Biochemist: The target is a DUF1659 domain-containing protein from Peptoniphilus, possibly just one domain of it.

Target sequence: MMSKRKALRMKYEGDALPNGKKSVRTKTFQGIVPETDVDALKKVVEAFDSLTKKKATAAEVVEVMDLI

Starting nanobody, numbered sequentially along the chain: QVQLVESGGGSVQAGGSLRLSCAASGSTSSILLTGWFRQAPGKEREGVAALFTSSGSAYYANSVKGRFTVSLDNAKNTVYLQMNSLKPEDTALYYCAALDARSYSGYSFSGYDYWGQGTQVTVSA

Here is the predicted structure of the unmutated complex.
């Protein structure tokens, strides 16, 4: 029997590094119910862009499955 | 199929406190995120706080961090916004909103599928 747990990982542009490149800041939302579809998670990204006044540069879904 | 009703608004002096309630009814089991928004006259609607219903994790706009707290009472299907150390610039119409994990409706604003009608908060100097 397998179950899924989902997390949403959002990435943001961080502070400038000494070499002129930008660091990456990550915020992970744990405990997403397994039946949450991708379109709902895209809406979560939009909701947090609005709240933080900062646009995520990437967003990823992490799924965890039990093999046993 | 979710209805949201805000309550708890009113008038207070600067430095005072209010607790807003967002009571949800209907098909609430798939709500992933509840948020609070506010809109002052002549300004754009802005996000105030958000709460993941499953984990209880809360997130805040910088302008309210340390003063506002969002929480959930699962038994009542009600999300609260505790507003402390209120300032005149907190004066606005406050809305709650809910994001459905399974909703595909075209009625969403800022990612949220359901919206309340709002409750007025007025903070006098």
């Amino acid at each position: 029997m397998m179950s899924k747990r989902k997390a949403l990982r959002m990435k943001y542009e961080g502070d400038a590094l000494p070499n002129g490149k930008k660091s990456v800041r990550t915020k992970t939302f744990q405990g997403i119910v397994p039946e949450t579809d991708v379109d709902a998670l895209k809406k979560v990204v939009e909701a947090f862009d609005s709240l933080t006044k900062k646009k995520a540069t990437a967003a990823e879904v992490v799924e965890v499955m039990d093999l046993i | 199929q979710v209805q949201l009703v805000e309550s708890g608004g009113g008038s207070v002096q600067a430095g005072g406190s209010l607790r807003l309630s967002c009571a949800a009814s209907g098909s609430t089991s798939s709500i992933l995120l509840t948020g609070w928004f506010r809109q002052a006259p002549g300004k754009e609607r802005e996000g105030v706080a958000a709460l993941f219903t499953s984990s209880g994790s809360a997130y805040y706009a910088n302008s309210v961090k340390g003063r506002f707290t969002v929480s959930l009472d699962n038994a009542k299907n009600t999300v609260y916004l505790q507003m402390n150390s209120l300032k005149p610039e907190d004066t606005a119409l406050y809305y709650c909103a809910a994001l459905d994990a399974r909703s595909y409706s075209g009625y969403s604003f800022s990612g949220y599928d359901y919206w309340g009608q709002g409750t007025q908060v007025t903070v006098s100097a």

Structural biologist: All structures and effects here are computed, with outcomes drawn from comparisons of predicted interfaces rather than from measurements.

Biochemist: What does p.Asp113Leu do in the nanobody's CDR3?

Structural biologist: It gives a predicted loss. Asp113 forms a salt bridge with target Lys43, which leucine cannot make. The mutant has no reliable pose, so the missing charge is only a possible cause. The starting design remains the baseline.

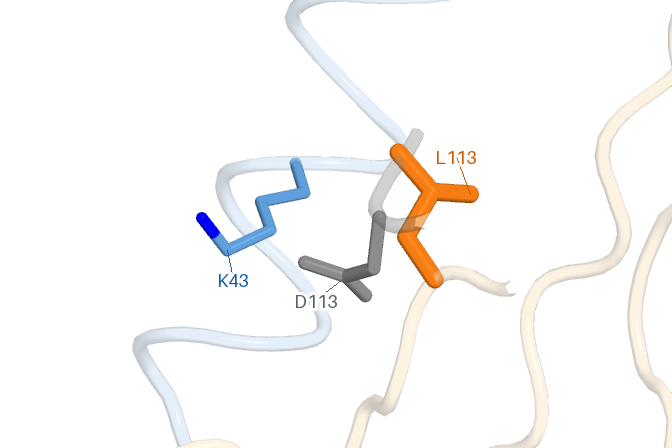
p.Asp113Leu beside target Lys43, with the old side chain gray, the new one orange and target residues blue. These views use one predicted model apiece and draw its polar contacts as dashes; the discussion ignores those that don't recur across predictions.

Biochemist: And p.Leu99Gln, in the same loop?

Structural biologist: That scores below the baseline. Leu99 rests against Lys43 and Val44 on a target helix. Glutamine cannot be placed with confidence, but its polar amide probably suits valine and lysine's hydrocarbon stem poorly.

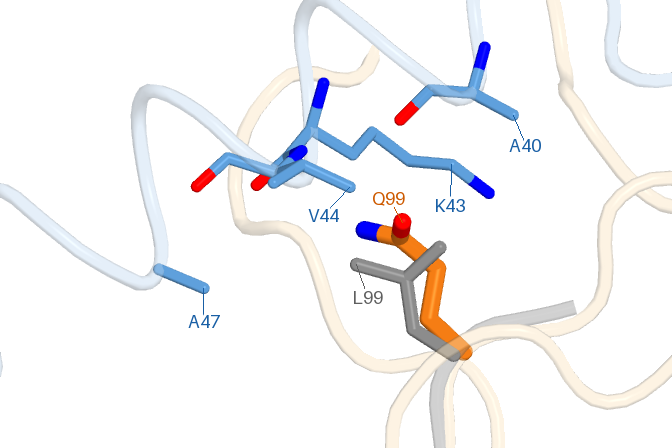
p.Leu99Gln overlaid on the baseline pose, with target Ala40, Lys43, Val44 and Ala47.

Biochemist: How about p.Arg102Gly with p.Ser110Ile?

Structural biologist: This CDR3 pair is predicted to be damaging. Arg102 packs against target Glu35 and pairs with its charge, while Ser110 only grazes target Lys43, Glu46, Ala47 and Ser50. Glycine removes the salt bridge and isoleucine adds bulk, but the pose is uncertain and neither can be singled out.

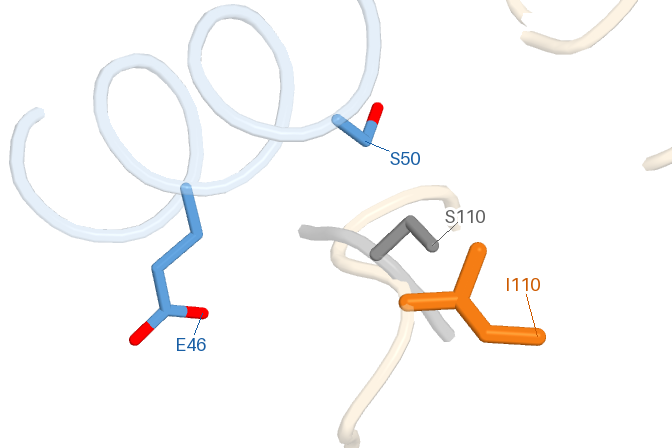
p.Ser110Ile with target Glu46 and Ser50.

Biochemist: What happens with p.Ser103Thr?

Structural biologist: It is predicted to be neutral, and the baseline stays. Ser103 in CDR3 hardly reaches target Lys43, and threonine keeps the hydroxyl, so little change is plausible. The mutant's pose is unreliable, however.

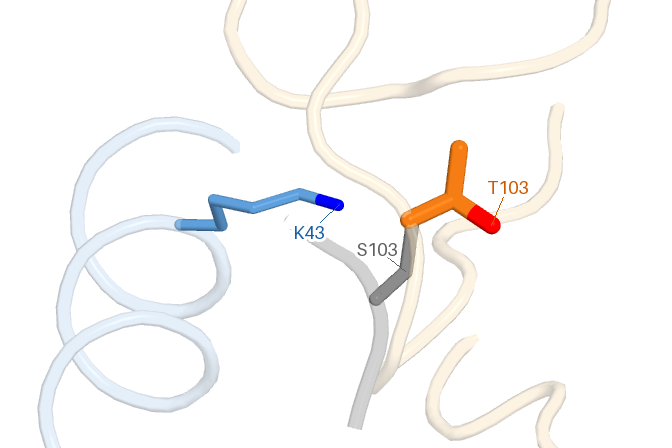
p.Ser103Thr near target Lys43.

Biochemist: How does p.Leu99Phe fare?

Structural biologist: It is predicted to destabilize the complex. Phenylalanine is hydrophobic too, but its rigid ring may not fit where leucine meets target Lys43 and Val44. No dependable pose confirms that.

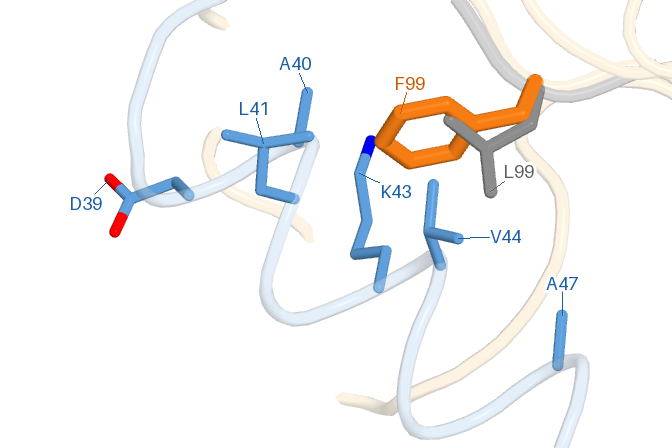
p.Leu99Phe superimposed on the baseline pose, with target residues including Ala40, Lys43 and Val44.

Biochemist: And p.Leu99Glu?

Structural biologist: A predicted loss, with no trustworthy pose. Glutamate could in principle pair with target Lys43, but putting a charge against target Val44 probably costs more than that would return.

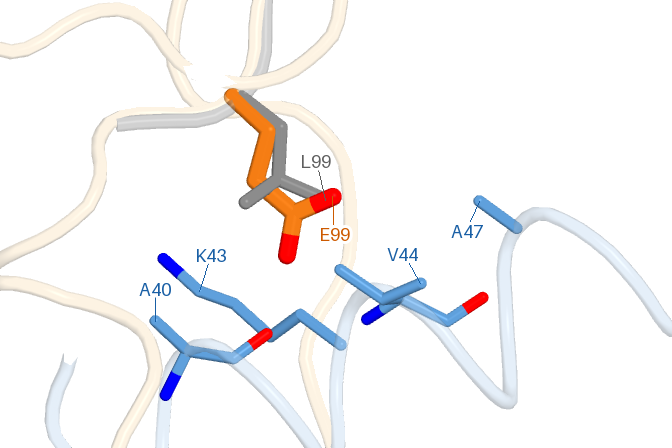
p.Leu99Glu overlaid on the baseline pose, with target Ala40, Lys43, Val44 and Ala47.

Biochemist: What about p.Ser54Trp together with p.Leu99Tyr?

Structural biologist: The mutant scores below the baseline. Ser54 in CDR2 hydrogen-bonds to the backbone of target Gly31, and tryptophan removes its hydroxyl. Tyrosine puts another ring where Leu99 meets the target helix. The binding mode is unresolved, and either replacement could be responsible.

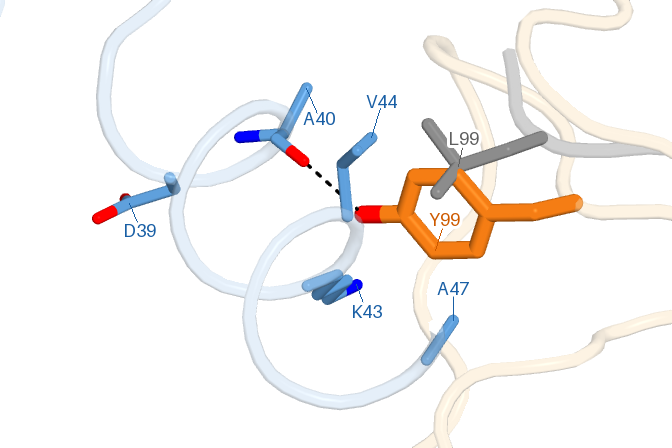
p.Leu99Tyr with target Asp39, Ala40, Lys43, Val44 and Ala47.

Biochemist: What does p.Leu99Ala give?

Structural biologist: It is predicted to be tolerated, without displacing the baseline. Alanine gives up leucine's packing on target Lys43 and Val44 and only brushes target Ala47. Elsewhere, binder Leu33 gains target Ala47, and binder Phe37 and Ala50 reach target Leu51. Binder Tyr59 leaves target Lys27 and Phe29, and binder Ala101 loses its backbone hydrogen bond with target Asp37. A small nonpolar residue seems to let the interface resettle, with the changes cancelling out.

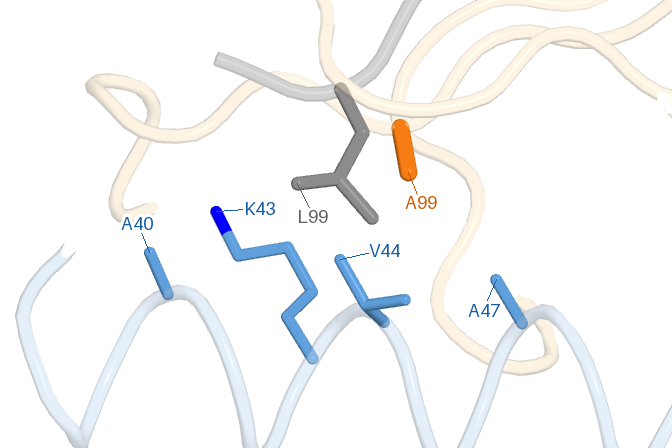
p.Leu99Ala with target Ala40, Lys43, Val44 and Ala47.

Biochemist: And p.Asp113Tyr?

Structural biologist: That is predicted to be deleterious. Like leucine, tyrosine is larger than aspartate and cannot form the salt bridge with target Lys43. Without a credible pose, the effects of size and charge cannot be separated.

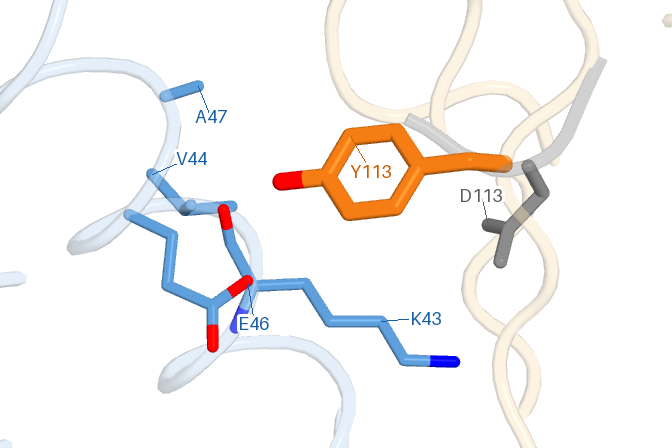
p.Asp113Tyr with target Lys43, Val44, Glu46 and Ala47.

Biochemist: What about its neighbour, with p.Tyr112Ser?

Structural biologist: The result is a predicted loss. Tyr112 lies against Ala47 on the target helix. Serine is probably too short to cover that small nonpolar patch, although its placement is uncertain.

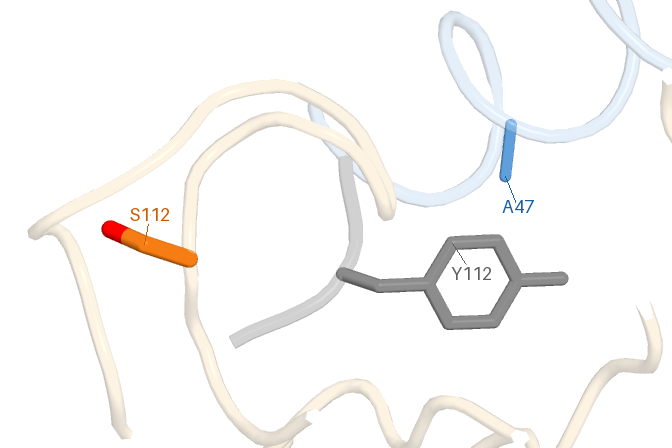
p.Tyr112Ser laid onto the baseline pose, with target Ala47.

Biochemist: In CDR2, what does p.Phe52Leu do?

Structural biologist: It brings a large predicted gain and becomes the baseline. Phe52 packs against target Phe29, Val44 and Phe48, and leucine keeps Phe29 and Val44. In CDR1, Leu32 now reaches target Thr36 and Ala40, and Leu33 reaches target Val44. The smaller hydrophobic side chain may let that loop settle against the target. The salt bridge between binder Asp113 and target Lys43 disappears, so it is dispensable in this arrangement.

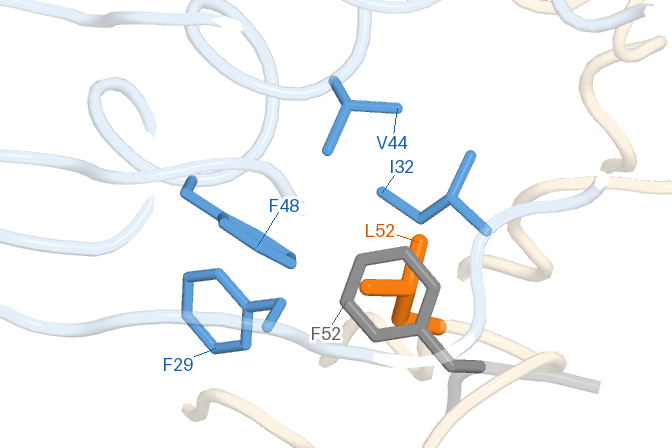
p.Phe52Leu with target Phe29, Ile32, Val44 and Phe48.

Biochemist: And p.Ser30Arg, in CDR1?

Structural biologist: It is predicted to be beneficial and joins p.Phe52Leu in the baseline. Neither serine nor arginine touches the target consistently, so the contacts do not explain the result.

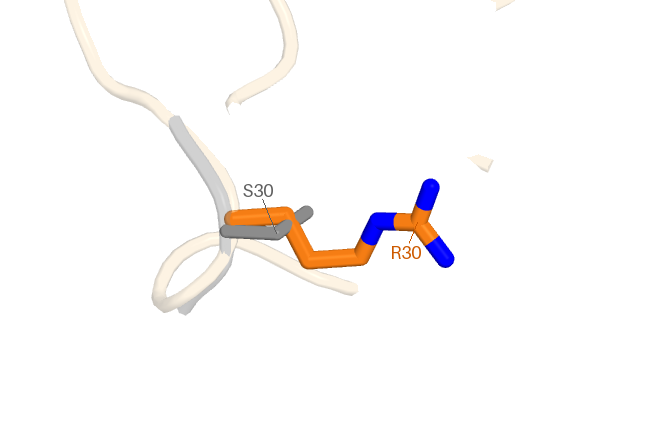
p.Ser30Arg, with no target residue near enough to be drawn.

Biochemist: How does p.Tyr112Arg compare?

Structural biologist: It scores far below the baseline and has no reliable pose. Arginine offers length, but puts a charge where tyrosine's ring covers target Ala47. Taken with the serine mutant, this suggests that the site prefers a broad, uncharged surface.

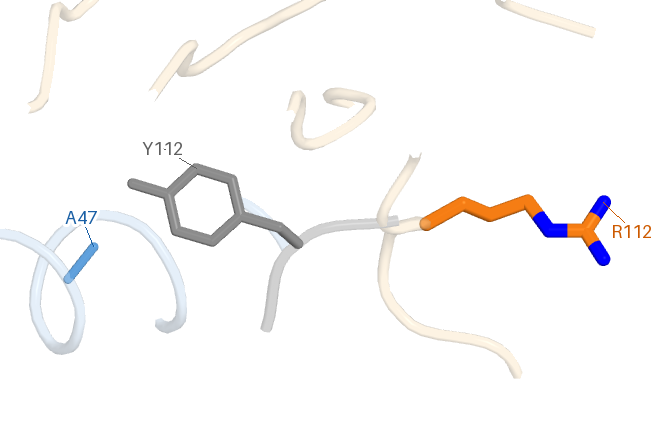
p.Tyr112Arg superimposed on the baseline pose, with target Ala47.

Biochemist: What comes of p.Ala101Arg with p.Tyr104Lys?

Structural biologist: This CDR3 pair is predicted to be advantageous, and both enter the baseline. Arg101 keeps alanine's packing on target Thr36 and backbone hydrogen bond with target Asp37, and extends to target Val33. Lys104, like the tyrosine, only skims target Lys43. Binder Arg102 gains a salt bridge with target Asp37 and binder Leu99 picks up target Val44, while binder Tyr59 loses target Leu51. Extra positive charge may suit this acidic target loop, but neither replacement can be credited alone.

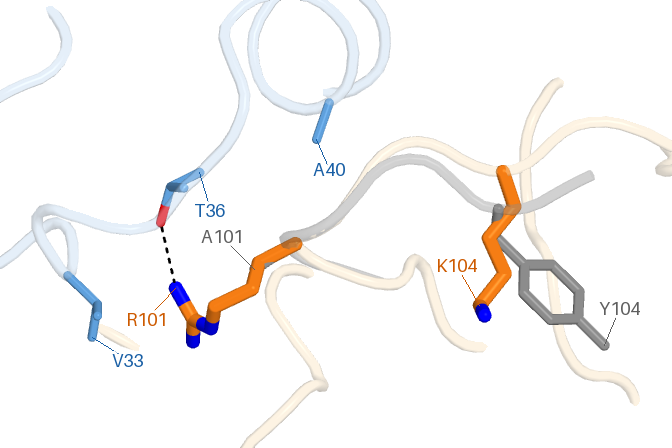
p.Ala101Arg and p.Tyr104Lys with target Val33, Thr36 and Ala40.

Biochemist: And p.Arg101Asn with p.Ser103His?

Structural biologist: Together they are predicted to be neutral, so the baseline is unchanged. Asn101 keeps target Thr36 and the backbone bond with Asp37, but loses Val33. By now Ser103 packs against target Asp37 and hydrogen-bonds to it through the backbone, whereas His103 lies against target Ala40 and Lys43. Binder Tyr59 regains target Leu51, and binder Ser105 meets target Asp39. Binder Leu99 loses target Val44, Tyr112 loses target Ala47, and Arg102 loses its bridge to target Asp37. The exchanges apparently balance.

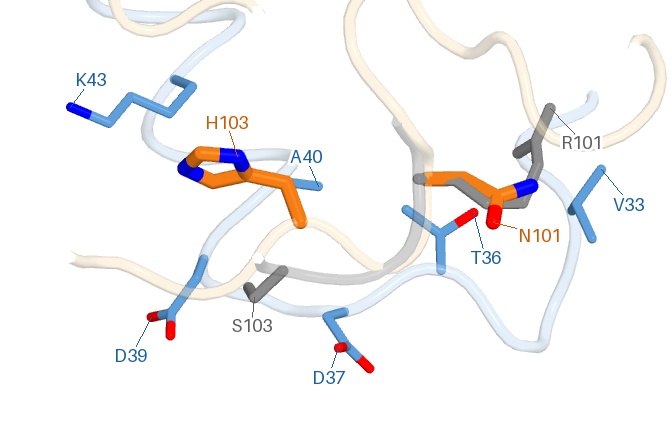
p.Arg101Asn and p.Ser103His with target Val33, Thr36, Asp37, Asp39, Ala40 and Lys43.

Biochemist: What about p.Ser55Asp with p.Gly111Thr?

Structural biologist: They are predicted to be tolerated, and are not carried forward. Ser55 in CDR2 only grazes target Phe29 and Gln30, whereas aspartate packs against Phe29 and hydrogen-bonds to the Gln30 backbone. In CDR3, Thr111 rests on target Lys43, which glycine scarcely reaches. The added contacts bring no clear benefit, perhaps because these polar groups give up water to make them.

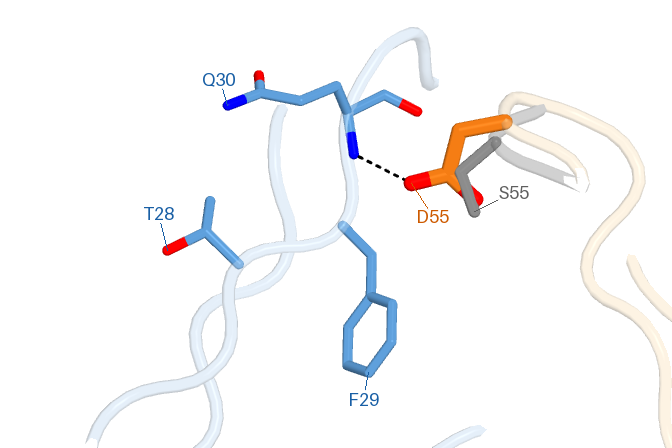
p.Ser55Asp with target Thr28, Phe29 and Gln30.

Biochemist: How does p.Leu52Phe fare alongside p.Leu99Lys?

Structural biologist: It is a large predicted loss, with no dependable pose. Leu52 contacts target Phe29 and Val44, and restoring the ring undoes a favorable replacement. Lysine puts a positive charge where Leu99 meets target Lys43 and Val44. Both probably contribute, in unknown shares.

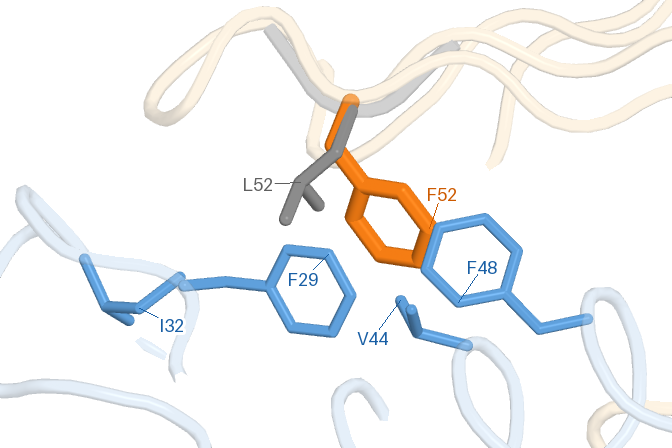
p.Leu52Phe overlaid on the baseline pose, with target Phe29, Ile32, Val44 and Phe48.

Biochemist: And p.Leu33Gly with p.Arg101Gly?

Structural biologist: That mutant is predicted to destabilize the complex severely. Leu33 covers target Val44 and Phe48, and Arg101 lies along target Val33 and Thr36. Glycines remove that side-chain packing and may loosen both loops, including the backbone that bonds to target Asp37. The pose is uncertain, and the two effects cannot be separated.

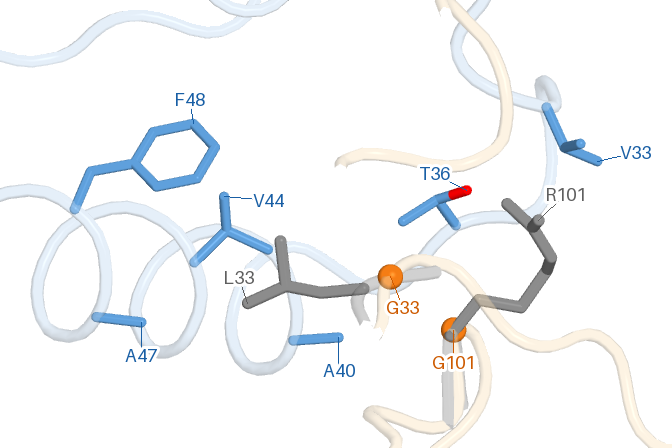
p.Arg101Gly and p.Leu33Gly with target Val33, Thr36, Ala40, Val44, Ala47 and Phe48.

Biochemist: Which design comes out best overall?

Structural biologist: The one carrying p.Ser30Arg, p.Phe52Leu, p.Ala101Arg and p.Tyr104Lys. It scores far above the starting nanobody and has a confidently predicted interface, though whether it really binds is unknown.

Final sequence: QVQLVESGGGSVQAGGSLRLSCAASGSTSRILLTGWFRQAPGKEREGVAALLTSSGSAYYANSVKGRFTVSLDNAKNTVYLQMNSLKPEDTALYYCAALDRRSKSGYSFSGYDYWGQGTQVTVSA

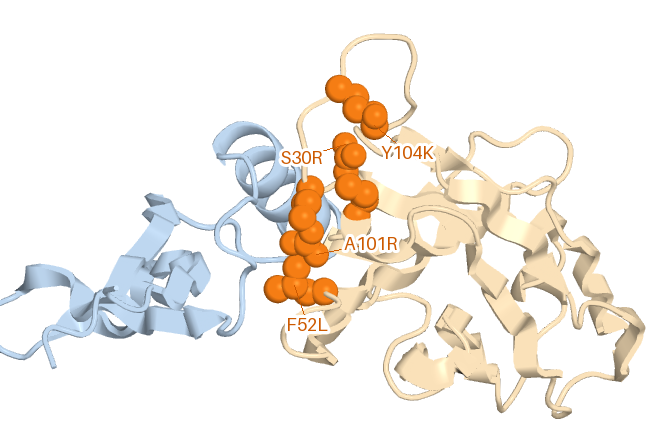
The final complex, with the target pale blue, the binder pale orange and side chains that differ from the start as orange spheres.

Biochemist: So what does this target want from a binder?

Structural biologist: The predictions favor well-fitted hydrophobic side chains over target Phe29, Val44 and Phe48. Binder Leu32, Leu33, Leu52 and Leu99 gather around target Val44, and leucine does much better than phenylalanine at 52. Position 99 favors a modest nonpolar residue, leucine or alanine. Binder Tyr112 covers target Ala47, while Tyr59 spans target Phe29 and Phe48 and hydrogen-bonds to target Lys27.

Polar contacts border that core. Binder Ser54 bonds to the backbone of target Gln30, and binder residues 101 to 103 hold the loop around target Asp37 through backbone hydrogen bonds and the Arg102 salt bridge. Arginine fits at 101, though asparagine is tolerated alongside His103. Arg30 is favored for reasons the contacts do not reveal.

The predictions argue against rings, amides or charges at 99, serine or arginine at 112, and paired glycines at 33 and 101. Leucine and tyrosine at 113 are also disfavored, at least in the starting design. Extra contacts at the rim do not by themselves improve predicted binding.